# Side-chain replacements in a nanobody against a Dabb family protein

The target was a Dabb family protein from Cyanobacteriota.

Target sequence: MNVYSILLTGLTLGSFSVSLPVSREVQRRHANSSIVRHIVLVDLKPEVSQAEIDELVEVGLYQLQKIPGVLTLEFGETARDDRPVHIGDYDLAIYMEFENLADLDRYRSHPVHEDFVADYQHLWDGIRVLDFYGQSLDR

Starting nanobody, numbered sequentially along the chain: QVQLQESGGGLVQAGGSLRLSCAASGSISDKPIWTWYRQAPGKQREWVATMLSDGHPLYASSVEGRFTLSRDNAKNTVYLQMNSLKPEDTAVYYCNLRQDGKRYWGQGTQVTVSS

Co-folded model of the target and the binder:
């Protein structure tokens, strides 16, 4: 969220984000050339066994990486949750990269993706999704 | 409604082979996913192998190279060929079929590998 919006004199008092002008400029640069990162945090039902998790991950890695437009696909688990700012209440994370938002949209509607969700969604209580553009000095 | 019947379990010496079968009665969709699990006494259930709807098999690392999935579509049956069996493979093996948002379980078949 916007962590810079309430500071009075020069944003030196803490972290916050400013709203419209900075957001527009950053988005314009990324829309021209930036890879889209797609993060899904999965909350599994308490009764889900390790066997079901292993299957979900192996099937997911095999099936979803084949979908056109997927540049990177990783499944992982929480690495740490020992700080107040950590989101630690998820069981699995799925990290993906796409060339652009259109490729992400095609991925989400692809029959292989739809079938994967239909086969496995009974295992989770919910998901939370982040989609963002990356900017780095080495790109 | 789909019902699953496993067969082919039994007692075998280490290094031996068994072939498990899981036959389905009822309507099988065009996108079935078949999975074998196993559970030894006092242990958590373990994923063994999955046959995806396109016919591609996936295996747990503990069995890869020793176990082979196959299927006979005319008989609505999947097979698990288990070679080079080890005492650690001793378990009840369960067949699972997933299709159209539903899961079906067999009753399990006992595999016992003696040293």
């Amino acid at each position: 969220m916007n962590v810079y919006s309430i500071l009075l004199t020069g944003l030196t008092l803490g972290s916050f984000s400013v709203s419209l002008p900075v957001s527009r400029e950053v988005q314009r640069r990324h829309a021209n050339s930036s890879i889209v990162r797609h993060i899904v945090l999965v909350d599994l039902k308490p009764e889900v066994s390790q066997a079901e998790i292993d299957e979900l991950v192996e099937v997911g890695l095999y099936q979803l990486q084949k979908i056109p437009g997927v540049l990177t696909l990783e499944f992982g688990e929480t690495a740490r949750d020992d700080r107040p700012v950590h989101i630690g209440d998820y069981d699995l994370a799925i990290y993906m990269e796409f060339e652009n938002l259109a490729d992400l949209d095609r991925y989400r509607s692809h029959p292989v993706h739809e079938d994967f969700v239909a086969d496995y969604q009974h295992l989770w209580d919910g998901i939370r999704v982040l989609d963002f553009y990356g900017q780095s000095l080495d790109r | 409604q789909v019902q699953l019947q496993e067969s082919g379990g039994g007692l075998v010496q280490a290094g031996g082979s068994l072939r498990l079968s899981c036959a389905a009665s009822g309507s099988i969709s065009d996108k079935p996913i078949w999975t074998w699990y196993r559970q030894a006494p006092g242990k958590q259930r373990e994923w063994v192998a999955t046959m995806l709807s396109d016919g591609h098999p996936l295996y747990a690392s503990s069995v890869e190279g020793r176990f082979t999935l196959s299927r006979d579509n005319a008989k609505n049956t999947v097979y698990l060929q288990m070679n080079s069996l080890k005492p650690e493979d001793t378990a009840v093996y369960y067949c699972n079929l997933r299709q159209d948002g539903k899961r079906y379980w067999g009753q399990g078949t006992q595999v016992t590998v003696s040293s």

All structures and binding outcomes here were predicted, and none was measured.

## Positions across the binding loops

Round 1 made the replacements H56->M + G101->V, in the binder's CDR2 and CDR3, and the variant was inferior by the score to its parent, the best design so far. Neither design settled into a reliable position on the target, so no contact could account for the difference.

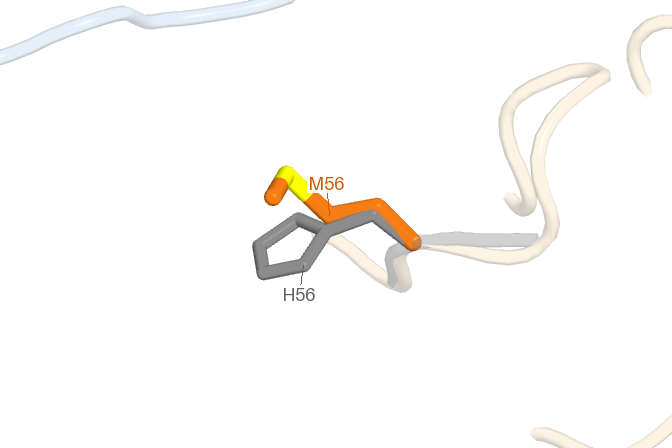
H56->M with the old binder overlaid on the new pose and no target residue near enough to draw; close-ups show old side chains in gray, new ones in orange and target residues in blue. Each close-up shows one of several predicted models, with close polar atoms joined by dashes; the discussion ignores those that don't recur across predictions.

In round 2, L58->Y in CDR2 was predicted to diminish binding. A branched aliphatic side chain became a larger ring bearing a hydroxyl, and the binding geometry remained uncertain.

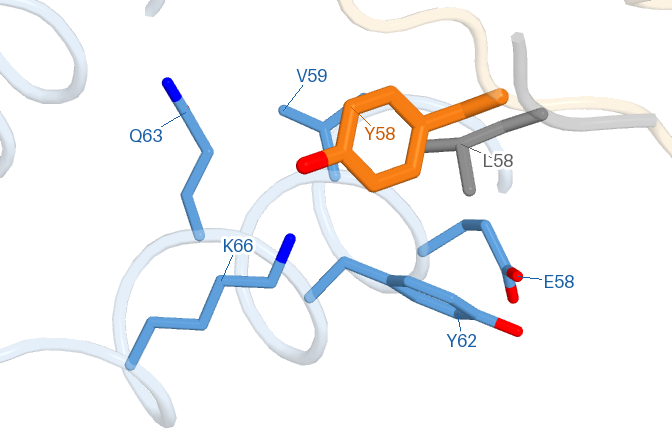
L58->Y with target residues E58, V59, Y62, Q63 and K66.

Round 3 tried D54->M in the binder's CDR2, which was inferior by the score. Trading a negative charge for a flexible nonpolar chain did not produce a well-defined complex.

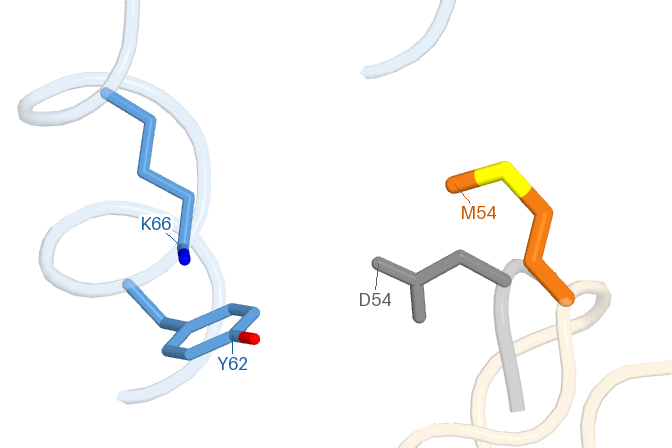
D54->M with target residues Y62 and K66.

T35->K + T50->Y, in round 4, was predicted to diminish binding. Small threonines in CDR1 and CDR2 both gave way to much larger residues, but without a dependable pose their effects could not be traced.

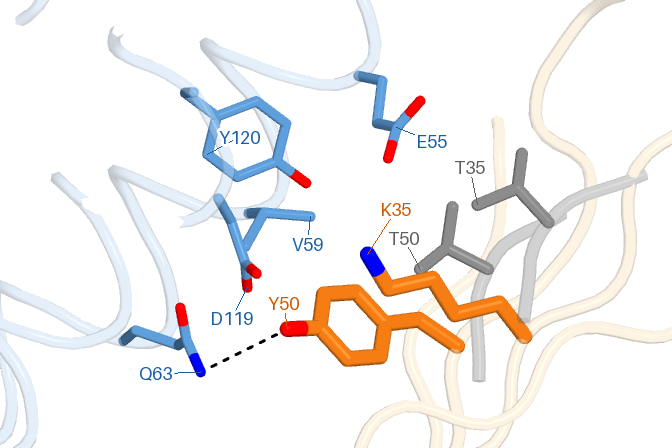
T35->K + T50->Y with target residues E55, V59, Q63, D119 and Y120.

Round 5 combined T35->D + R98->G and was inferior to the parent by the score. The pair added a negative charge to CDR1 and removed a positive one from CDR3. The binder's placement stayed unresolved.

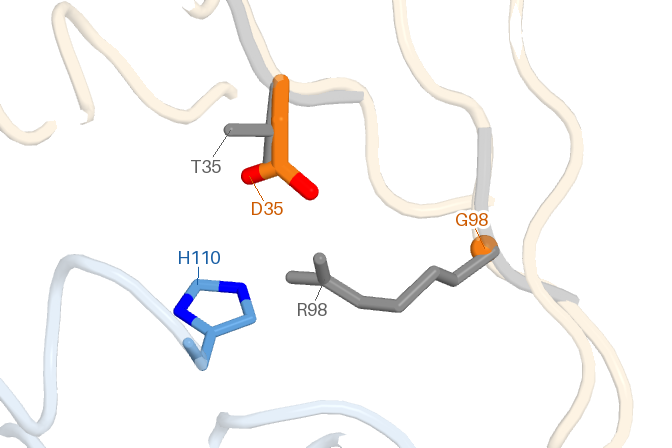
T35->D + R98->G with target residue H110, the old binder overlaid on the new pose.

In round 6, D54->F was predicted to diminish binding. Both hydrophobic replacements for the binder's aspartate had thus fared worse, although neither gave a model firm enough to show why.

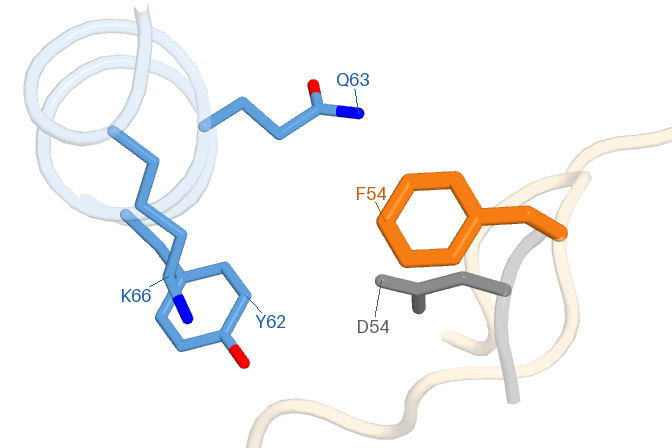
D54->F with target residues Y62, Q63 and K66.

Round 7 introduced I33->R + H56->R, and the variant was inferior by the score. Long, positively charged side chains in CDR1 and CDR2 left the complex poorly defined.

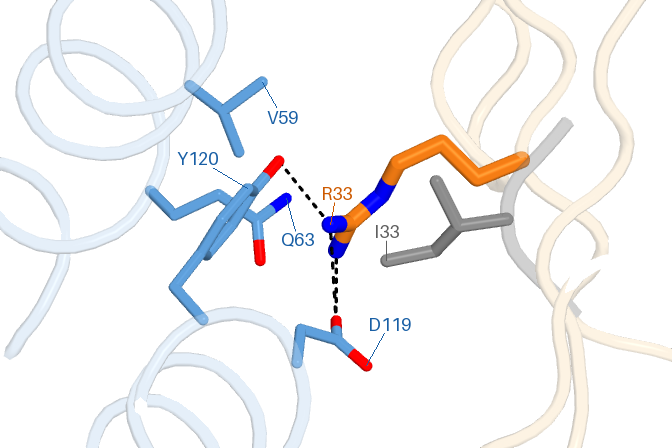
I33->R, from the I33->R + H56->R pair, with target residues V59, Q63, D119 and Y120.

Round 8 tested T35->K alone, which was predicted to diminish binding. Lysine was therefore unfavorable here even without the tyrosine of round 4. No trustworthy pose emerged, and the starting design remained the parent.

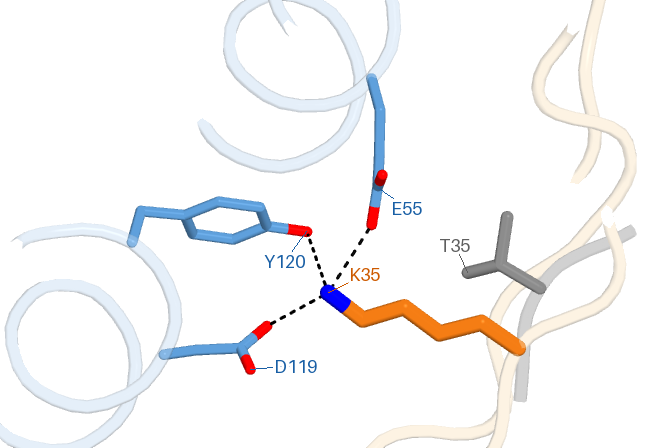
T35->K with target residues E55, D119 and Y120.

## CDR1 and CDR3

In round 9, I33->T + R103->P was superior by the score, and the variant became the parent. The binder now adopted a credible pose, in which its T33 grazed target D119 and its P103 made no lasting contact. Such sparse contacts did not explain the gain. Proline may have helped by restraining the CDR3 backbone, but neither replacement was tested alone.

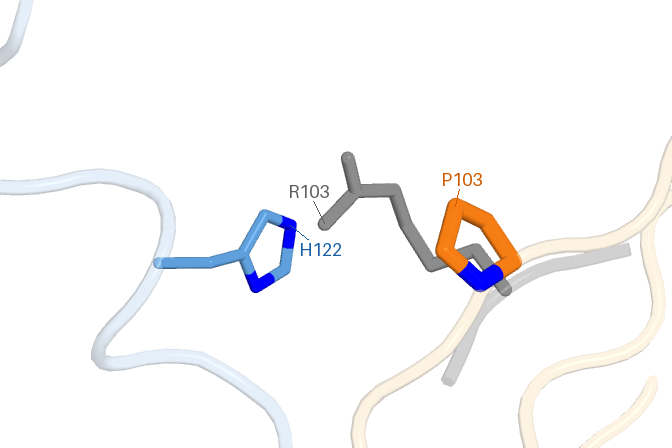
R103->P, from the I33->T + R103->P pair, with target residue H122.

Round 10 made R98->T in CDR3, which was predicted to boost binding greatly and was carried forward. The arginine had rested against target D119 and formed a hydrogen bond with target H122. Threonine kept only the packing on D119, but other parts of the binder gained: T33 formed a hydrogen bond with D119, T35 packed against target E55, and framework Y37 met target E52. The benefit thus seemed to lie across the interface, perhaps because removing the bulky guanidinium group let the binder seat better against the target's helices.

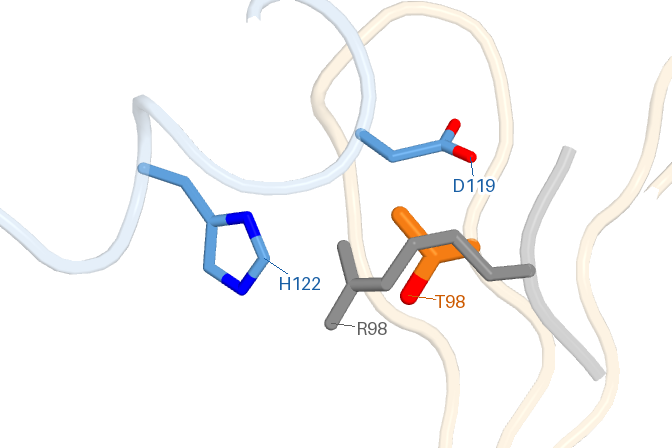
R98->T with target residues D119 and H122.

## CDR1 and CDR2

T35->F + H56->Y, in round 11, was far inferior by the score. In the parent, binder T35 had both packed against and hydrogen-bonded to target E55, and binder H56 had done the same with target Y62. With the larger rings, the complex could no longer be placed reliably. Phenylalanine cannot supply threonine's hydroxyl to a glutamate, and either ring may have crowded the interface. The share of each was unknown, though every variant that replaced T35 had fared worse.

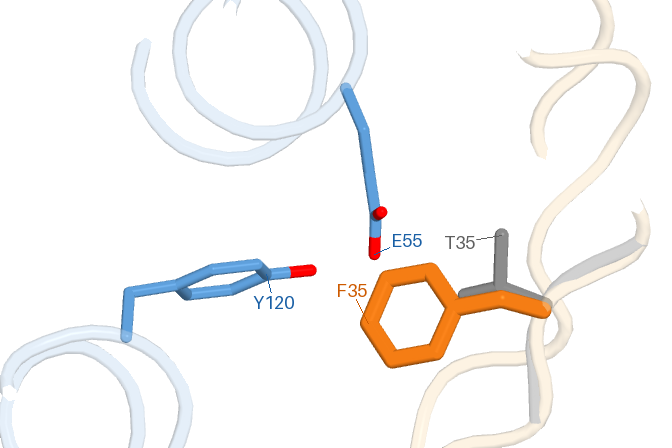
T35->F, from the T35->F + H56->Y variant overlaid on the earlier design's pose, with target residues E55 and Y120.

Round 12 paired L52->I + H56->F in CDR2 and was predicted to diminish binding. Binder I52 lay against target V59, Y62 and Q63, as leucine had. Binder F56 still packed on Y62 but lacked histidine's hydrogen bond to it. That loss was a plausible cause, since an imidazole offers both a flat face and polar nitrogens to a tyrosine, but an effect of isoleucine's different branching could not be excluded.

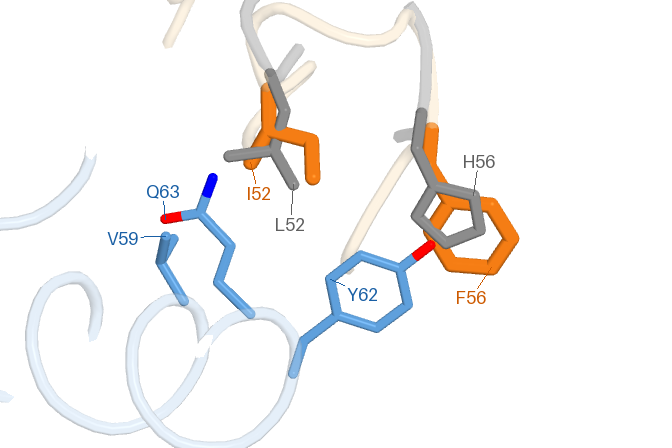
L52->I + H56->F with target residues V59, Y62 and Q63.

## The CDR1 and CDR3 side chains

In round 13, K31->H + T33->I + T98->K was superior by the score, and all three replacements passed into the new parent. Binder K31 had formed a salt bridge with target D115, whereas H31 packed on D115 and hydrogen-bonded to target D119. Position 33 returned to its original isoleucine, exchanging a hydrogen bond with D119 for packing against it. Binder K98 gave up threonine's contact with D119, formed a salt bridge with target E55 and lay against target Y120 and H122. A backbone hydrogen bond between binder G101 and target A118 was lost.

Lysine appeared well suited to position 98, with a hydrocarbon stem for the rings and a charged tip for the glutamate. Arginine had shown no such salt bridge in an earlier background, so positive charge alone was probably not enough. The gain could not be assigned to any one of the three replacements.

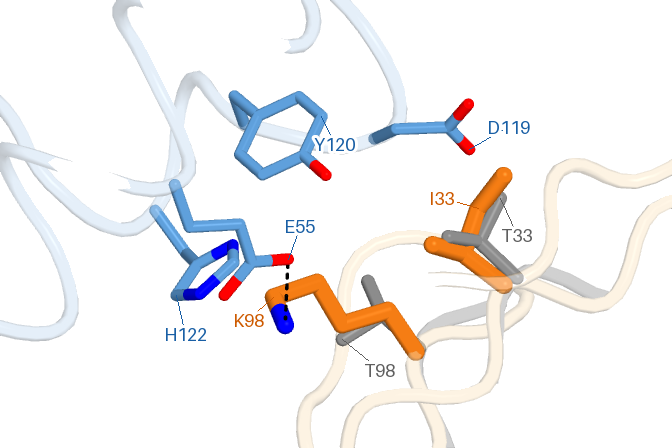
T33->I and T98->K, from the triple replacement, with target residues E55, D119, Y120 and H122.

Round 14 tried W34->R + D100->G, which left predicted binding essentially unchanged, and the parent was retained. Neither binder position touched the target consistently before or after, which probably explained why such large changes in size and charge mattered so little. The result did not establish whether the nanobody would fold as well without its tryptophan.

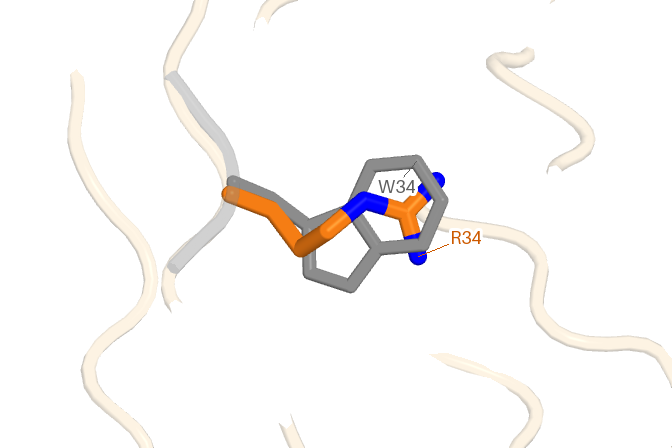
W34->R, from the W34->R + D100->G pair, with no target residue near enough to draw.

## CDR2 and its neighbors

H31->N + T50->W + L58->V, in round 15, was predicted to diminish binding sharply. In the parent, binder H31 had engaged target D115 and D119, binder T50 had packed on target V59, and binder L58 had covered V59 and Y62. The variant had no dependable pose. Tryptophan may have been too large for the space beside V59, valine too short to replace leucine, or asparagine a poor substitute for the histidine ring. The combination did not distinguish these possibilities.

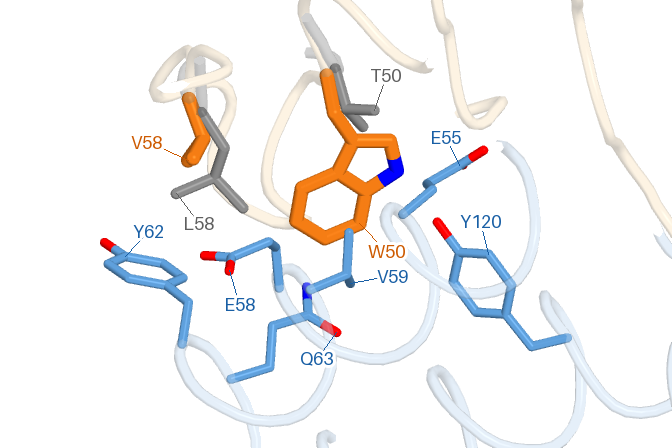
T50->W and L58->V, from the triple variant overlaid on the earlier design's pose, with target residues E55, E58, V59, Y62, Q63 and Y120.

Round 16 made the single replacement L58->F, which was far inferior by the score. Binder L58 had packed against target V59 and Y62. Phenylalanine kept Y62 but lost V59 and lay against target E58 instead. A new salt bridge between binder framework R45 and target E52 did not compensate. Together with the tyrosine and valine variants, this suggested that the patch favored the particular size and shape of leucine, and that hydrophobicity alone was insufficient.

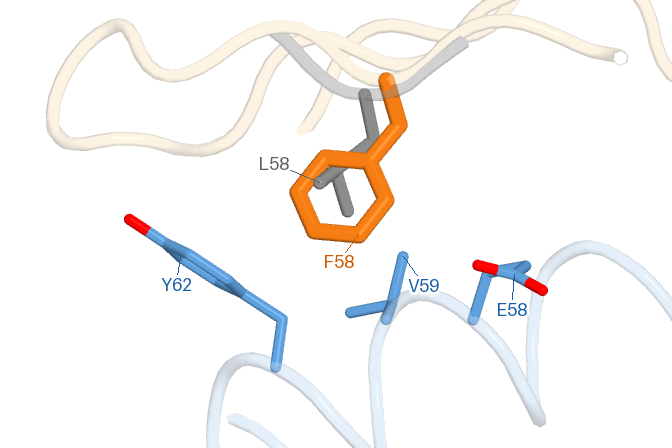
L58->F with target residues E58, V59 and Y62.

## Further CDR1 and CDR3 positions

In round 17, D30->S + W34->R + P103->A was about level with the parent by the score and was not carried forward. Binder positions 30 and 34 made no stable contact with the target in either design. Binder A103 packed on target H122 just as proline had, suggesting that a small nonpolar side chain sufficed and that the proline ring was not essential in this background.

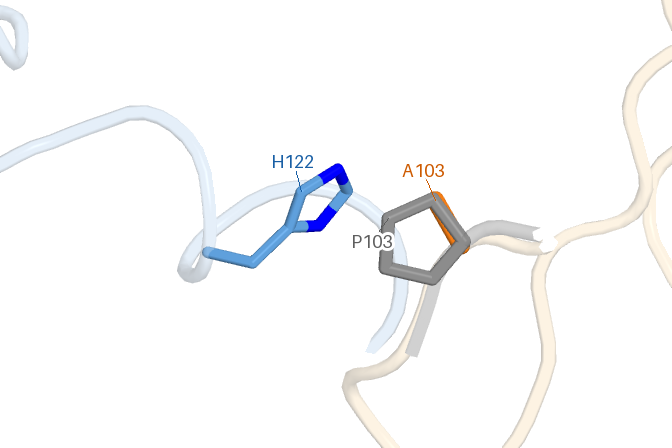
P103->A, from the triple replacement, with target residue H122.

Round 18 combined K98->S + G101->I in CDR3, and a large drop in binding was predicted. Binder S98 only brushed target D119, losing lysine's salt bridge with E55 and its packing on Y120 and H122. Binder G101 had lightly touched target A118 and H122, while I101 grazed only A118. Binder P103 also lost H122, and although framework W47 gained packing on target D54, that did not make up the deficit.

The lost lysine contacts were a likely contributor. However, the similarly small threonine had served well at position 98 in round 10, so replacing the flexible glycine with a branched residue may also have mattered.

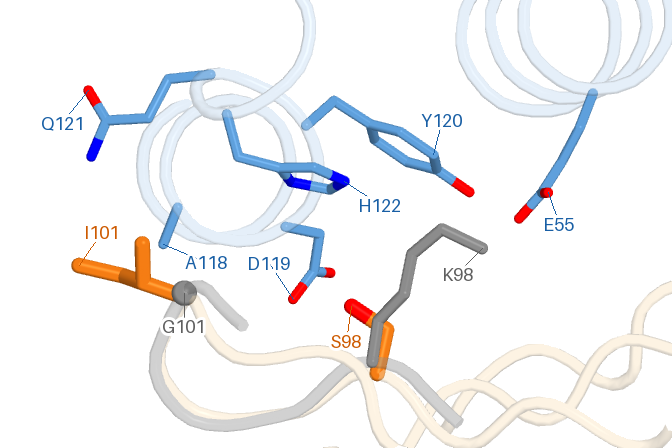
K98->S + G101->I with target residues E55, A118, D119, Y120, Q121 and H122.

## The complete interface

The best design overall came from round 13. It was far superior to the start by the score and had a confidently predicted interface. Its net replacements were K31->H + R98->K + R103->P, because position 33 had returned to isoleucine.

Final nanobody: QVQLQESGGGLVQAGGSLRLSCAASGSISDHPIWTWYRQAPGKQREWVATMLSDGHPLYASSVEGRFTLSRDNAKNTVYLQMNSLKPEDTAVYYCNLKQDGKPYWGQGTQVTVSS

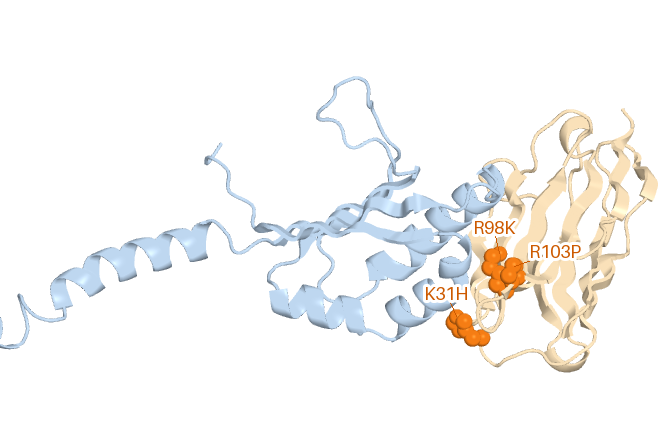
The whole final complex, with the target in pale blue, the binder in pale orange and side chains that differ from the start as orange spheres.

The predictions favored a binder that spanned two helical stretches of the target, A51 to Q63 and D115 to H122. Target E55 was a polar hub, accepting hydrogen bonds from binder T35 and Y37 and forming a salt bridge with K98. Small, hydroxyl-bearing threonine was preferred at position 35. Position 98 tolerated threonine and fared worse with arginine, while the best design used lysine to link E55 with target Y120 and H122. Binder framework residues Y37, R45 and W47, none of which was varied, together covered target A51, E52, E55 and E58.

Around target V59, Y62 and Q63, the models favored modestly sized side chains: threonine at binder position 50, leucine at 52 and especially 58, and a histidine at 56 that could both pack on and hydrogen-bond to Y62. On the other stretch, binder H31 and I33 supplied hydrogen bonding and packing around target D115 and D119, and either proline or alanine at 103 could meet H122.

The predictions argued against an aromatic ring at binder position 58, lysine at 35 and hydrophobic replacements at 54. With less certainty, because they were tested only in combinations, they also disfavored large rings at 35 and 50, the loss of H56, and branched residues in place of G101. Binder positions 30, 34 and 100 tolerated the changes tried, but gave no predicted gain in binding.